Fitting a nanobody to the loops of an aminotransferase

A protein surface made largely of loops poses an awkward chemical problem. Its exposed backbone and charged side chains give up water when a binder arrives and need new partners, while its nonpolar patches need a close fit. The site here, on an aminotransferase from the Terrabacteria group, combined such loops with part of a helix.

Target sequence: MRYLRDKAHTLEIMKLHADILAPKFNVVSQWLNRELKSLGIAHWNDPSGGYFVSLYVLPGTAKRVWQLCKQAGVVLTGAGATYPYRNDPTDSNLRIAPSLPPVEELEKAMEVLTTSVKLAALEKLMQE

Starting nanobody: EVQLVESGGGLVQAGGSLRLSCVASGIIIDKHSIAWYRQPPGNERDWVATIHGDDIDYADSVKGRFTVSRDNAKNTLYLQMNSLEPEDTATYYCWDRNRIIWGQGTLVTVSS

A model of the two together, with the target as the first chain:
């Protein structure tokens, strides 16, 4: 009985988290599609059951994007992490966890993120 | 000079298969992150798949139907497209993400 109650309570909490996060995932998807989709400098899939979006940027630029975001007051889940305990040897992966503040703050964060991805890509191009 | 040249496009019936090639010169293809993109008529380019080293990522819309492979001896990337649908109609491009260079594209038309 206690096990079944705890499991049912856990599932209810997970559903509530999903309901809260869905509008935030929509904001993330809209910004990524609008700003990055056609440029070829990043790719991603929409999450099907996770709490985050994995964003893949140009090789060698993920840490730079993270640094640019941090300088502007936006903290992403650490560069090089895609899921627990995996190294990112290509320096190309960032996690977007929409546990960020209200939707309005998420909009500003996505503006900073997408701008930072573009800037890091330009910096890489200028170094080639 | 770096060049990427796509080939293998054509007309195919829905449910059919097609293999595209991307031949690279001026780079060593297995040392770069190379992507396939496609541009449906009148639309923006969409990401299809990316290969870097042994890691391959696919867009959800093609996962399970498309397969990327590489022949390092021929400096060539392949896109095997199975279970094609009319929505797969597009010009397909390969894209060197390290050098930021596109190929010229190859047209795939899937008829119903």
């Amino acid at each position: 009985m206690r096990y079944l109650r705890d499991k049912a309570h856990t599932l209810e909490i997970m559903k509530l988290h999903a309901d809260i996060l869905a509008p935030k995932f929509n904001v993330v998807s809209q910004w990524l599609n609008r700003e990055l989709k056609s440029l070829g400098i990043a790719h991603w899939n929409d999450p099907s059951g996770g709490y985050f979006v994995s964003l893949y940027v140009l090789p060698g630029t993920a840490k730079r994007v993270w640094q640019l975001c941090k300088q502007a007051g936006v903290v992403l889940t650490g560069a090089g992490a895609t899921y627990p305990y995996r190294n990112d040897p290509t320096d190309s992966n960032l996690r977007i966890a929409p546990s960020l503040p209200p939707v309005e703050e998420l909009e500003k964060a996505m503006e900073v993120l997408t701008t930072s991805v573009k800037l890091a890509a330009l910096e890489k191009l200028m170094q080639e | 000079e770096v060049q990427l040249v796509e080939s293998g496009g054509g007309l195919v019936q829905a449910g059919g298969s097609l293999r595209l090639s991307c031949v690279a010169s001026g780079i060593i293809i297995d040392k770069h992150s190379i992507a396939w993109y496609r541009q449906p008529p009148g639309n923006e380019r969409d990401w299809v798949a990316t290969i870097h080293g042994d890691d391959i990522d696919y867009a959800d819309s093609v996962k399970g139907r498309f397969t990327v492979s590489r022949d390092n001896a021929k400096n060539t990337l392949y896109l095997q497209m199975n279970s094609l649908e009319p929505e797969d109609t597009a010009t397909y491009y390969c894209w060197d993400r390290n050098r930021i260079i596109w190929g010229q594209g190859t047209l795939v038309t899937v008829s119903s």

All structures were models, so every effect on binding described here is a prediction and not a measurement. Numbering runs sequentially along each chain and follows no antibody scheme.

At the start, the nanobody's framework covered target G40 and H43 and formed a salt bridge to target K37. CDR2 reached target H43, N45 and T90, while CDR3 lay against target L58, P59 and L125. Each mutant was made from the running best and compared with it.

The first mutant, H52->Q, altered a CDR2 histidine that rested against target T90. It was predicted to be helpful and became the running best. Glutamine kept the contact and added a hydrogen bond to T90, probably because its flexible amide could reach the threonine more easily than a rigid ring.

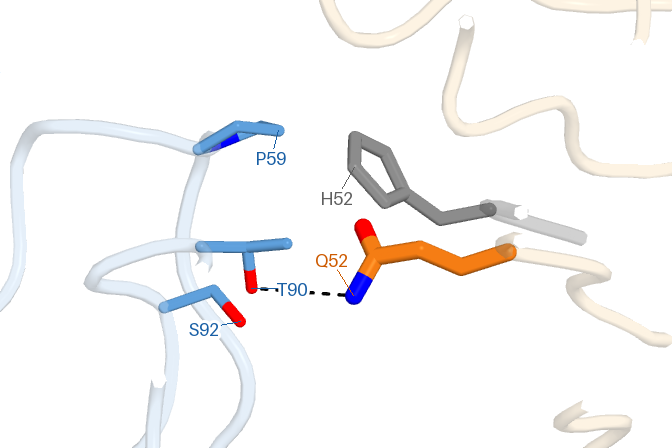
Binder change H52->Q near target P59, T90 and S92, with the old side chain gray, the new one orange and target residues blue. Here and below, any dashes link polar atoms that lie close in one sampled model; the discussion ignores those that don't recur across predictions.

Next came S33->K + D57->Y + Y58->P. Binder S33, in CDR1, had grazed target P59, D57 had grazed target H43 and Y56, and the backbone of Y58 had hydrogen-bonded to target N45. The combination was expected to reduce affinity sharply, and no reliable pose emerged. Proline lacks a backbone NH and the other two replacements added bulk, so any of them could have been responsible.

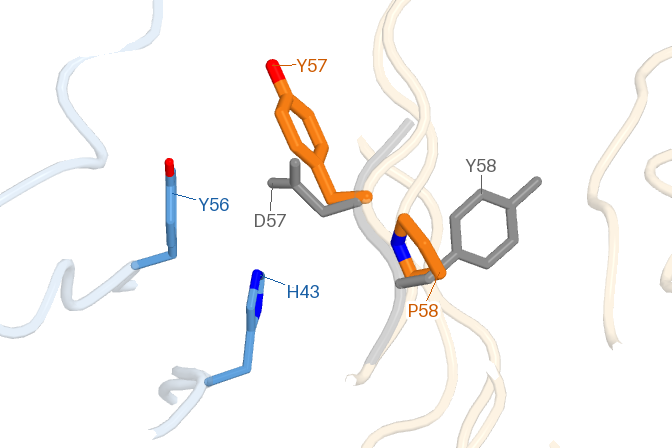
Binder D57->Y + Y58->P, laid onto the earlier pose, with target H43 and Y56.

A59->T enlarged a CDR2 alanine that only brushed target N45. This was predicted to be very harmful, leaving the binding arrangement uncertain. A branched side chain may have disturbed the neighboring binder residues 58 and 60, whose backbones both bonded to N45.

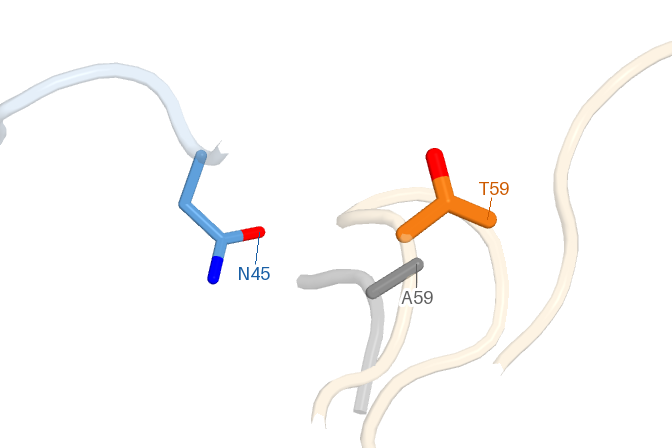
Binder A59->T beside target N45.

R97->F replaced a CDR3 arginine that hydrogen-bonded to the backbone of target V57 and lay against target P59. A large drop in affinity was expected, and the model found no convincing placement. Losing the bond may have mattered, or the broad, rigid ring may have fitted poorly where a slender chain had been.

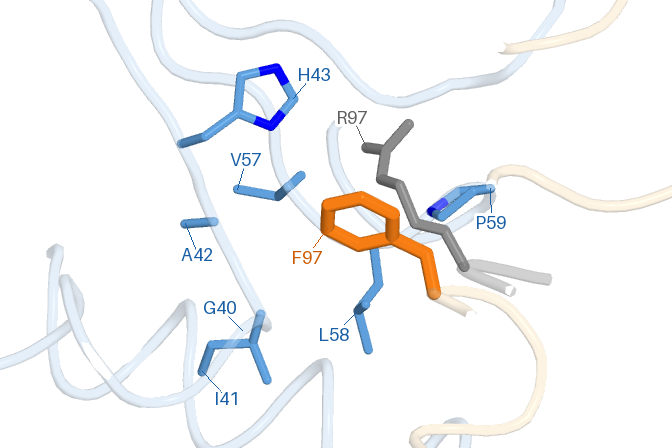
Binder R97->F with target G40 to H43 and V57 to P59.

In A59->S + R97->F + I100->T, the alanine near target N45 and the arginine at target V57 and P59 changed along with an isoleucine that packed against target L58 and L125. The prediction was again strongly harmful, with no dependable pose. Phenylalanine had done as much alone, so little could be learned about the other changes.

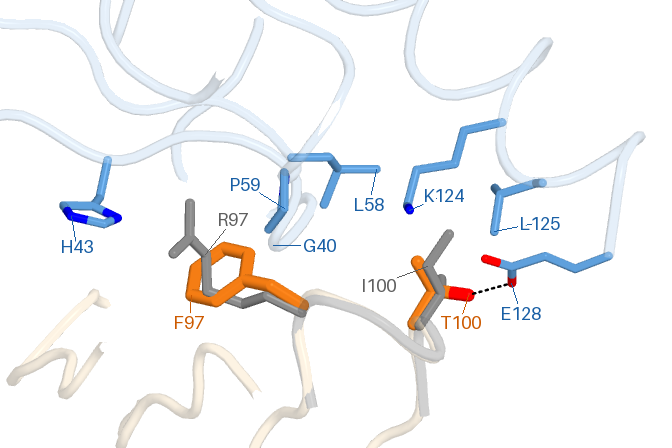
Binder R97->F + I100->T with target residues including L58, P59 and L125.

T50->D + Y58->F + A59->T involved the CDR2 threonine lying against target H43 and two residues beside target N45. It was expected to reduce affinity greatly and gave no settled complex. Threonine at 59 could have accounted for that without the other two.

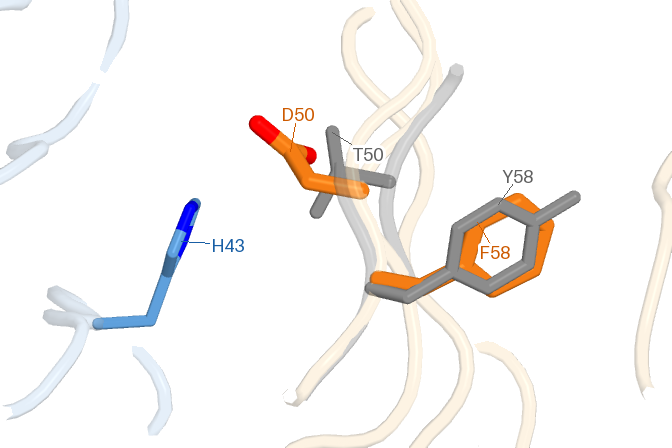
Binder T50->D + Y58->F near target H43.

Q52->H + R97->K reversed the glutamine bonded to target T90 and shortened the arginine bonded to target V57. The pair was predicted to be very harmful, and the pose became unreliable. Since the starting design had docked with histidine, suspicion fell on lysine: a positive charge alone apparently could not stand in for arginine.

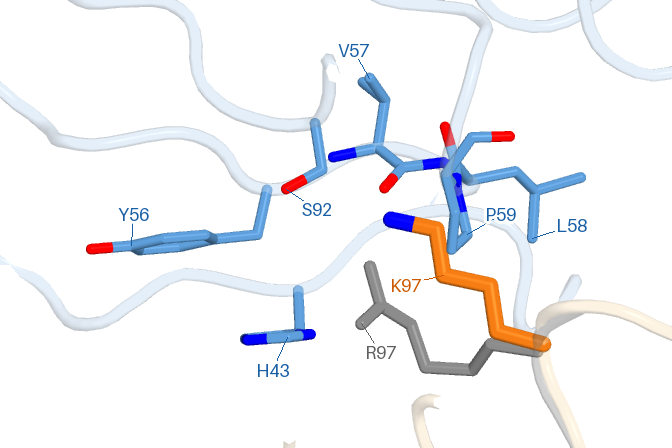
Binder R97->K, laid onto the earlier pose, with target residues including V57, L58 and P59.

N98->S trimmed a CDR3 asparagine that made glancing contact with target P59, K124 and E128. Affinity was expected to fall steeply, and no trustworthy pose remained. Such faint contacts did not explain the result, although asparagine might have supported the loop's shape.

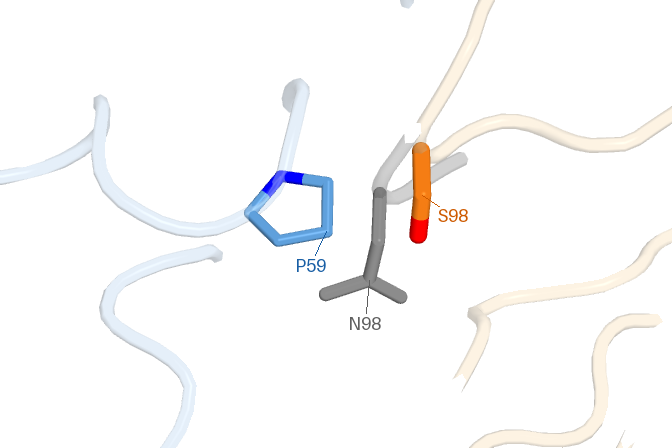
Binder N98->S near target P59.

T50->V swapped a hydroxyl for a methyl in the residue resting on target H43. It was expected to enhance affinity and became the running best. Valine still lay against H43, while binder W47 gained packing and a backbone hydrogen bond with target W44. Binder E44 lost its bond to target S38 but met target K37. A less polar group of similar shape may have let the framework settle differently.

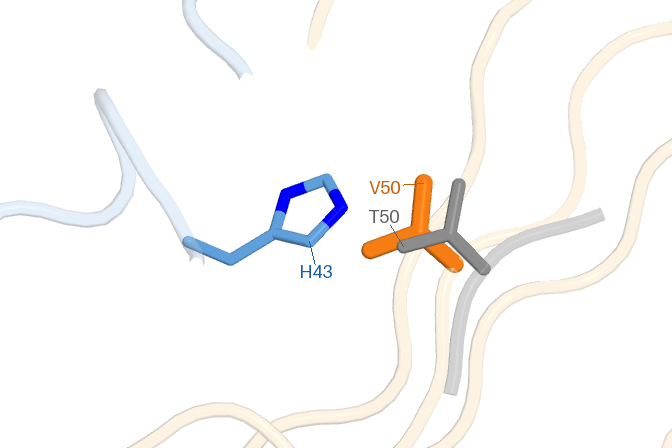
Binder T50->V against target H43.

V50->T + R97->K + R99->K changed the valine on target H43, the arginine touching target V57, L58 and P59, and a second arginine that formed a salt bridge with target E128. This mutant was predicted to be very harmful and could not be placed with confidence. Lysine at 97 was again a suspect, though it was not isolated here.

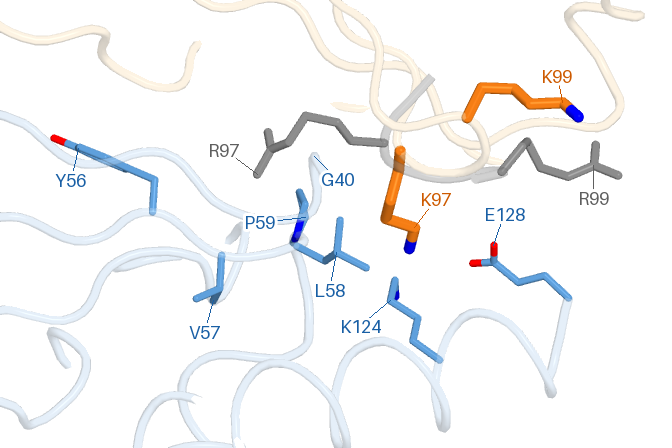
Binder R97->K + R99->K with target residues including V57, P59 and E128.

Y58->S + R97->M combined changes at the backbone link to target N45 and the arginine bonded to target V57. A large loss of affinity was expected. Serine kept the N45 bond and methionine packed on target L58 and P59, but the V57 bond disappeared. So did the bonds from binder W47 to target W44 and binder D57 to target H43, while binder E44 returned from target K37 to its bond with S38. These scattered losses suggested a shift that neither change could be blamed for alone.

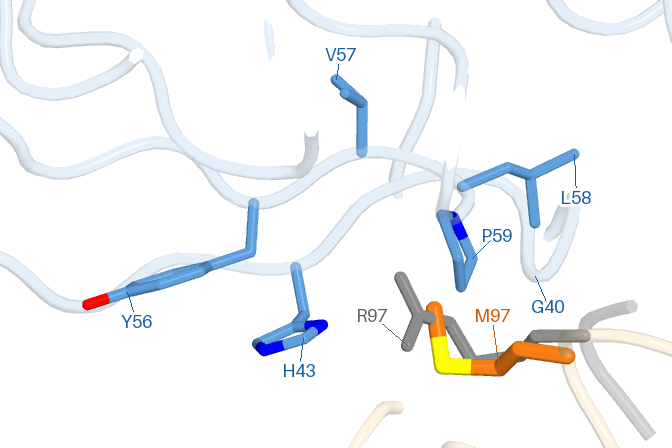
Binder R97->M with target residues including V57, L58 and P59.

V50->L + R99->K lengthened the side chain on target H43 and replaced the partner of target E128. It was predicted to be highly harmful, with no clear docking. Leucine may have crowded the histidine, or lysine may have made a poorer salt bridge.

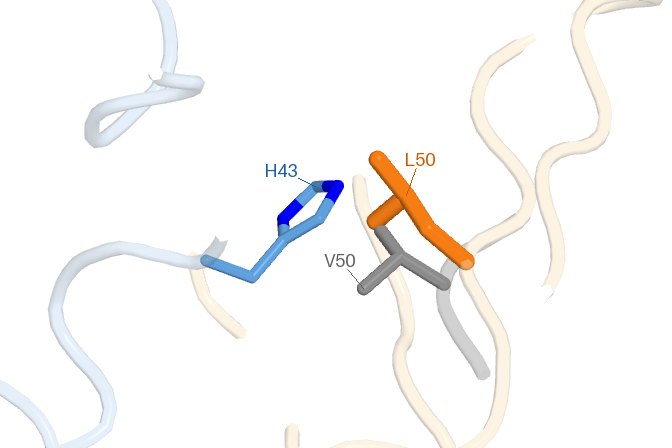
Binder V50->L near target H43.

Y58->T + W95->T + R97->H altered the residues bonded to target N45, G40 and V57, respectively. The set was expected to reduce affinity severely and yielded no credible pose. Removing the tryptophan that had covered G40 plausibly left a gap, but its share of the loss was unknown.

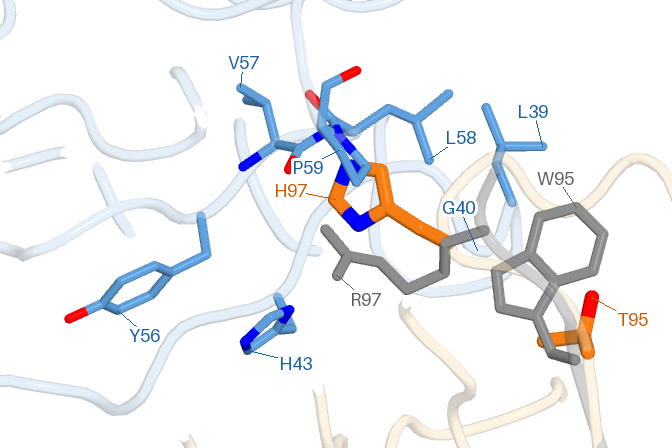
Binder W95->T + R97->H, laid onto the earlier pose, with target residues including G40, V57 and P59.

In S33->Y + Y58->F + R97->L, the serine now packing on target P59 changed together with the partners of target N45 and V57. This too was predicted to be very harmful, and the placement was doubtful. Tyrosine and leucine might both have crowded the area around P59.

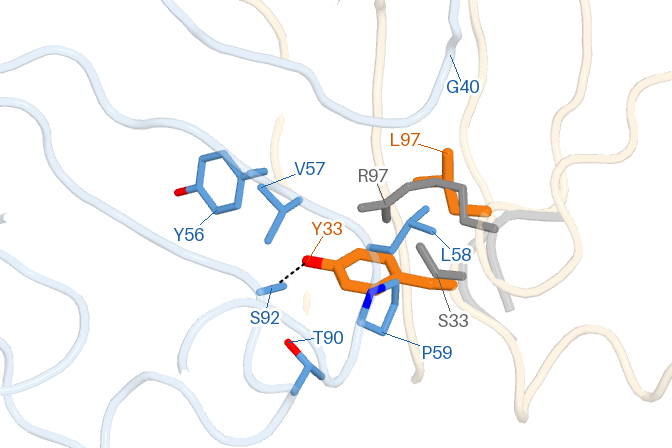
Binder S33->Y + R97->L with target residues including L58, P59 and T90.

S33->L changed only the serine against target P59. Affinity was expected to drop markedly, with no reliable complex. Leucine can suit a proline surface, but space here was probably too limited, which also fitted the earlier mutants carrying lysine or tyrosine at 33.

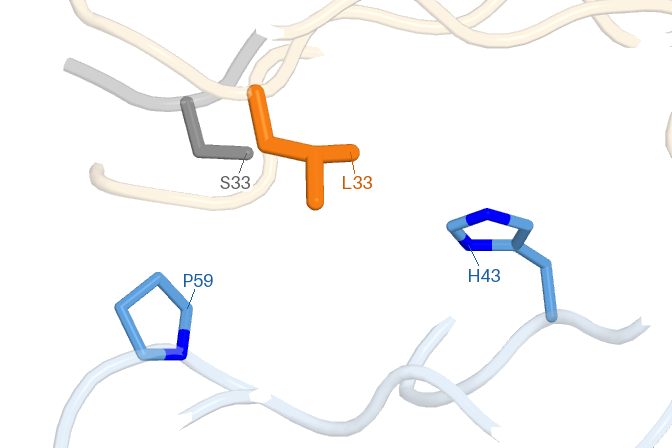
Binder S33->L near target H43 and P59.

I29->L + A59->S paired a CDR1 residue that had no steady target contact with the alanine brushing target N45. The pair was predicted to be helpful, and both changes entered the running best. Leucine still made no steady contact, serine only skimmed N45, and binder Q52 lost its bond to target T90. The contacts did not explain the gain, but position 59 evidently had room for serine.

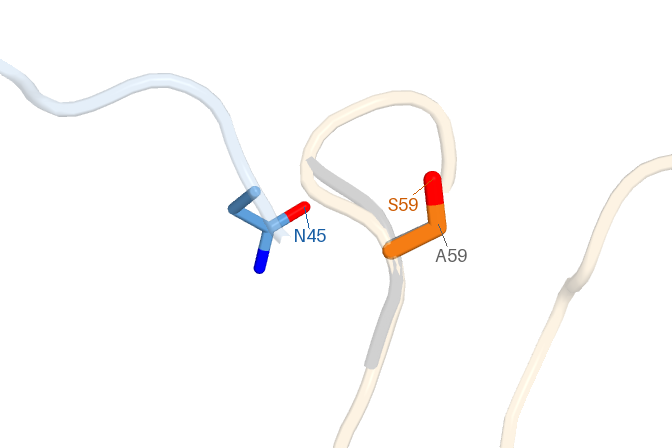
Binder A59->S beside target N45.

Y58->G + S59->D changed the residue bonded to target N45 and its lightly touching neighbor. A steep reduction in affinity was expected, and the pose was left unresolved. Glycine may have loosened the backbone, or aspartate may have been too large or too charged.

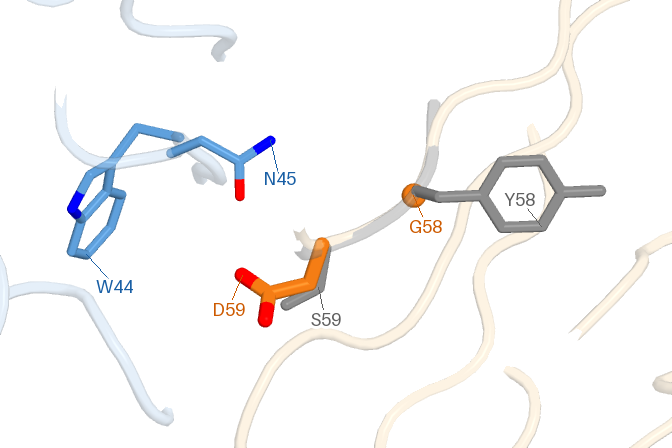
Binder Y58->G + S59->D, laid onto the earlier pose, with target W44 and N45.

V50->T + S59->A + R97->E restored the original residues at target H43 and N45 and reversed the charge of the side chain bonded to target V57. It was expected to enhance affinity and became the running best. T50 and A59 touched the same partners, and glutamate packed on target L58 and P59 without the V57 bond. Binder W47 lost its contacts with target W44, and binder Y37 lost a backbone bond to target A42. These losses offered no explanation for the gain, and glutamate was never tested alone, but arginine's bond was evidently dispensable in this setting.

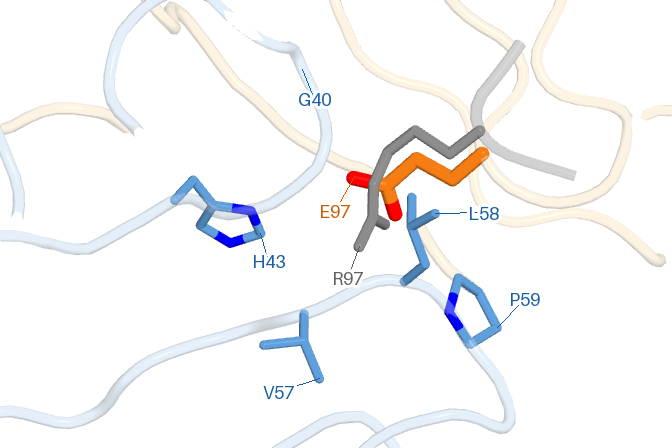
Binder R97->E with target G40, H43, V57, L58 and P59.

I34->M changed a CDR1 residue with no steady target contact. It was predicted to be harmless, with about the same affinity, and was not kept. Methionine also stayed clear of the target, which probably explained the lack of effect.

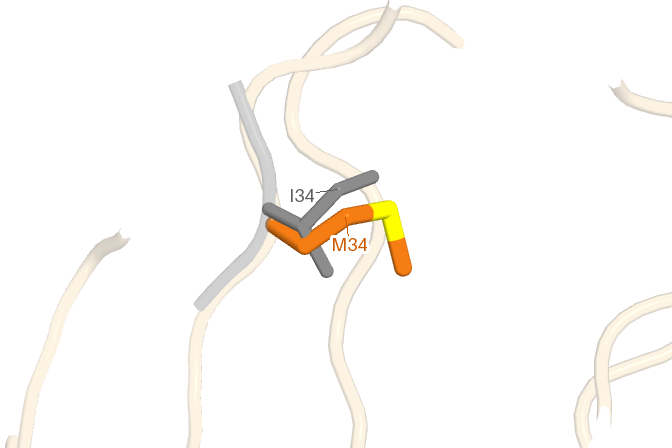
Binder I34->M, with no target residue close enough to be drawn.

The best design overall thus differed from the start by I29->L + H52->Q + R97->E. It had a confidently modeled interface and was predicted to bind far better than the starting nanobody.

Final nanobody: EVQLVESGGGLVQAGGSLRLSCVASGIILDKHSIAWYRQPPGNERDWVATIQGDDIDYADSVKGRFTVSRDNAKNTLYLQMNSLEPEDTATYYCWDENRIIWGQGTLVTVSS

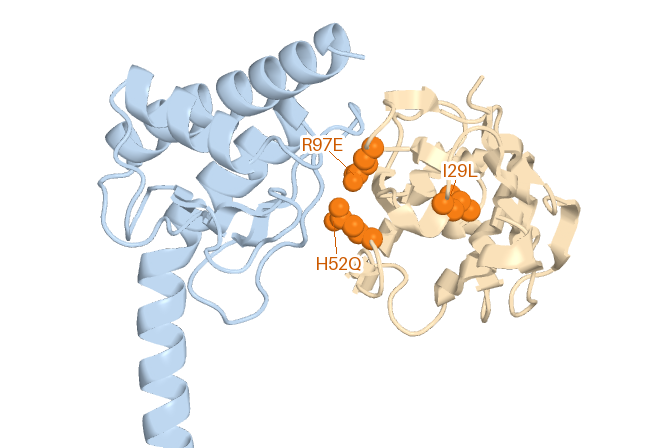
The final complex, with the target pale blue, the binder pale orange and side chains that differ from the start as orange spheres.

For this target, the predictions favored an interface with aromatic binder residues Y37, W95 and W102 over target G40, and W47 with a compact threonine or valine at 50 against target H43. Binder D57 hydrogen-bonded to H43, the backbones of 58 and 60 held target N45, and glutamine at 52 suited target T90. Binder D46 and R99 supplied opposite charges for target K37 and E128, while nonpolar I100 lay on target K124 and L125. Many of these were retained contacts that were never tested singly.

The predictions also favored small residues at binder 33 and 59, asparagine at 98, and glutamate or arginine at 97 beside target L58 and P59. They argued against leucine at 33, threonine at 59, serine at 98, and phenylalanine or lysine at 97. Replacing Y58 also looked risky, although it was only ever changed in combination.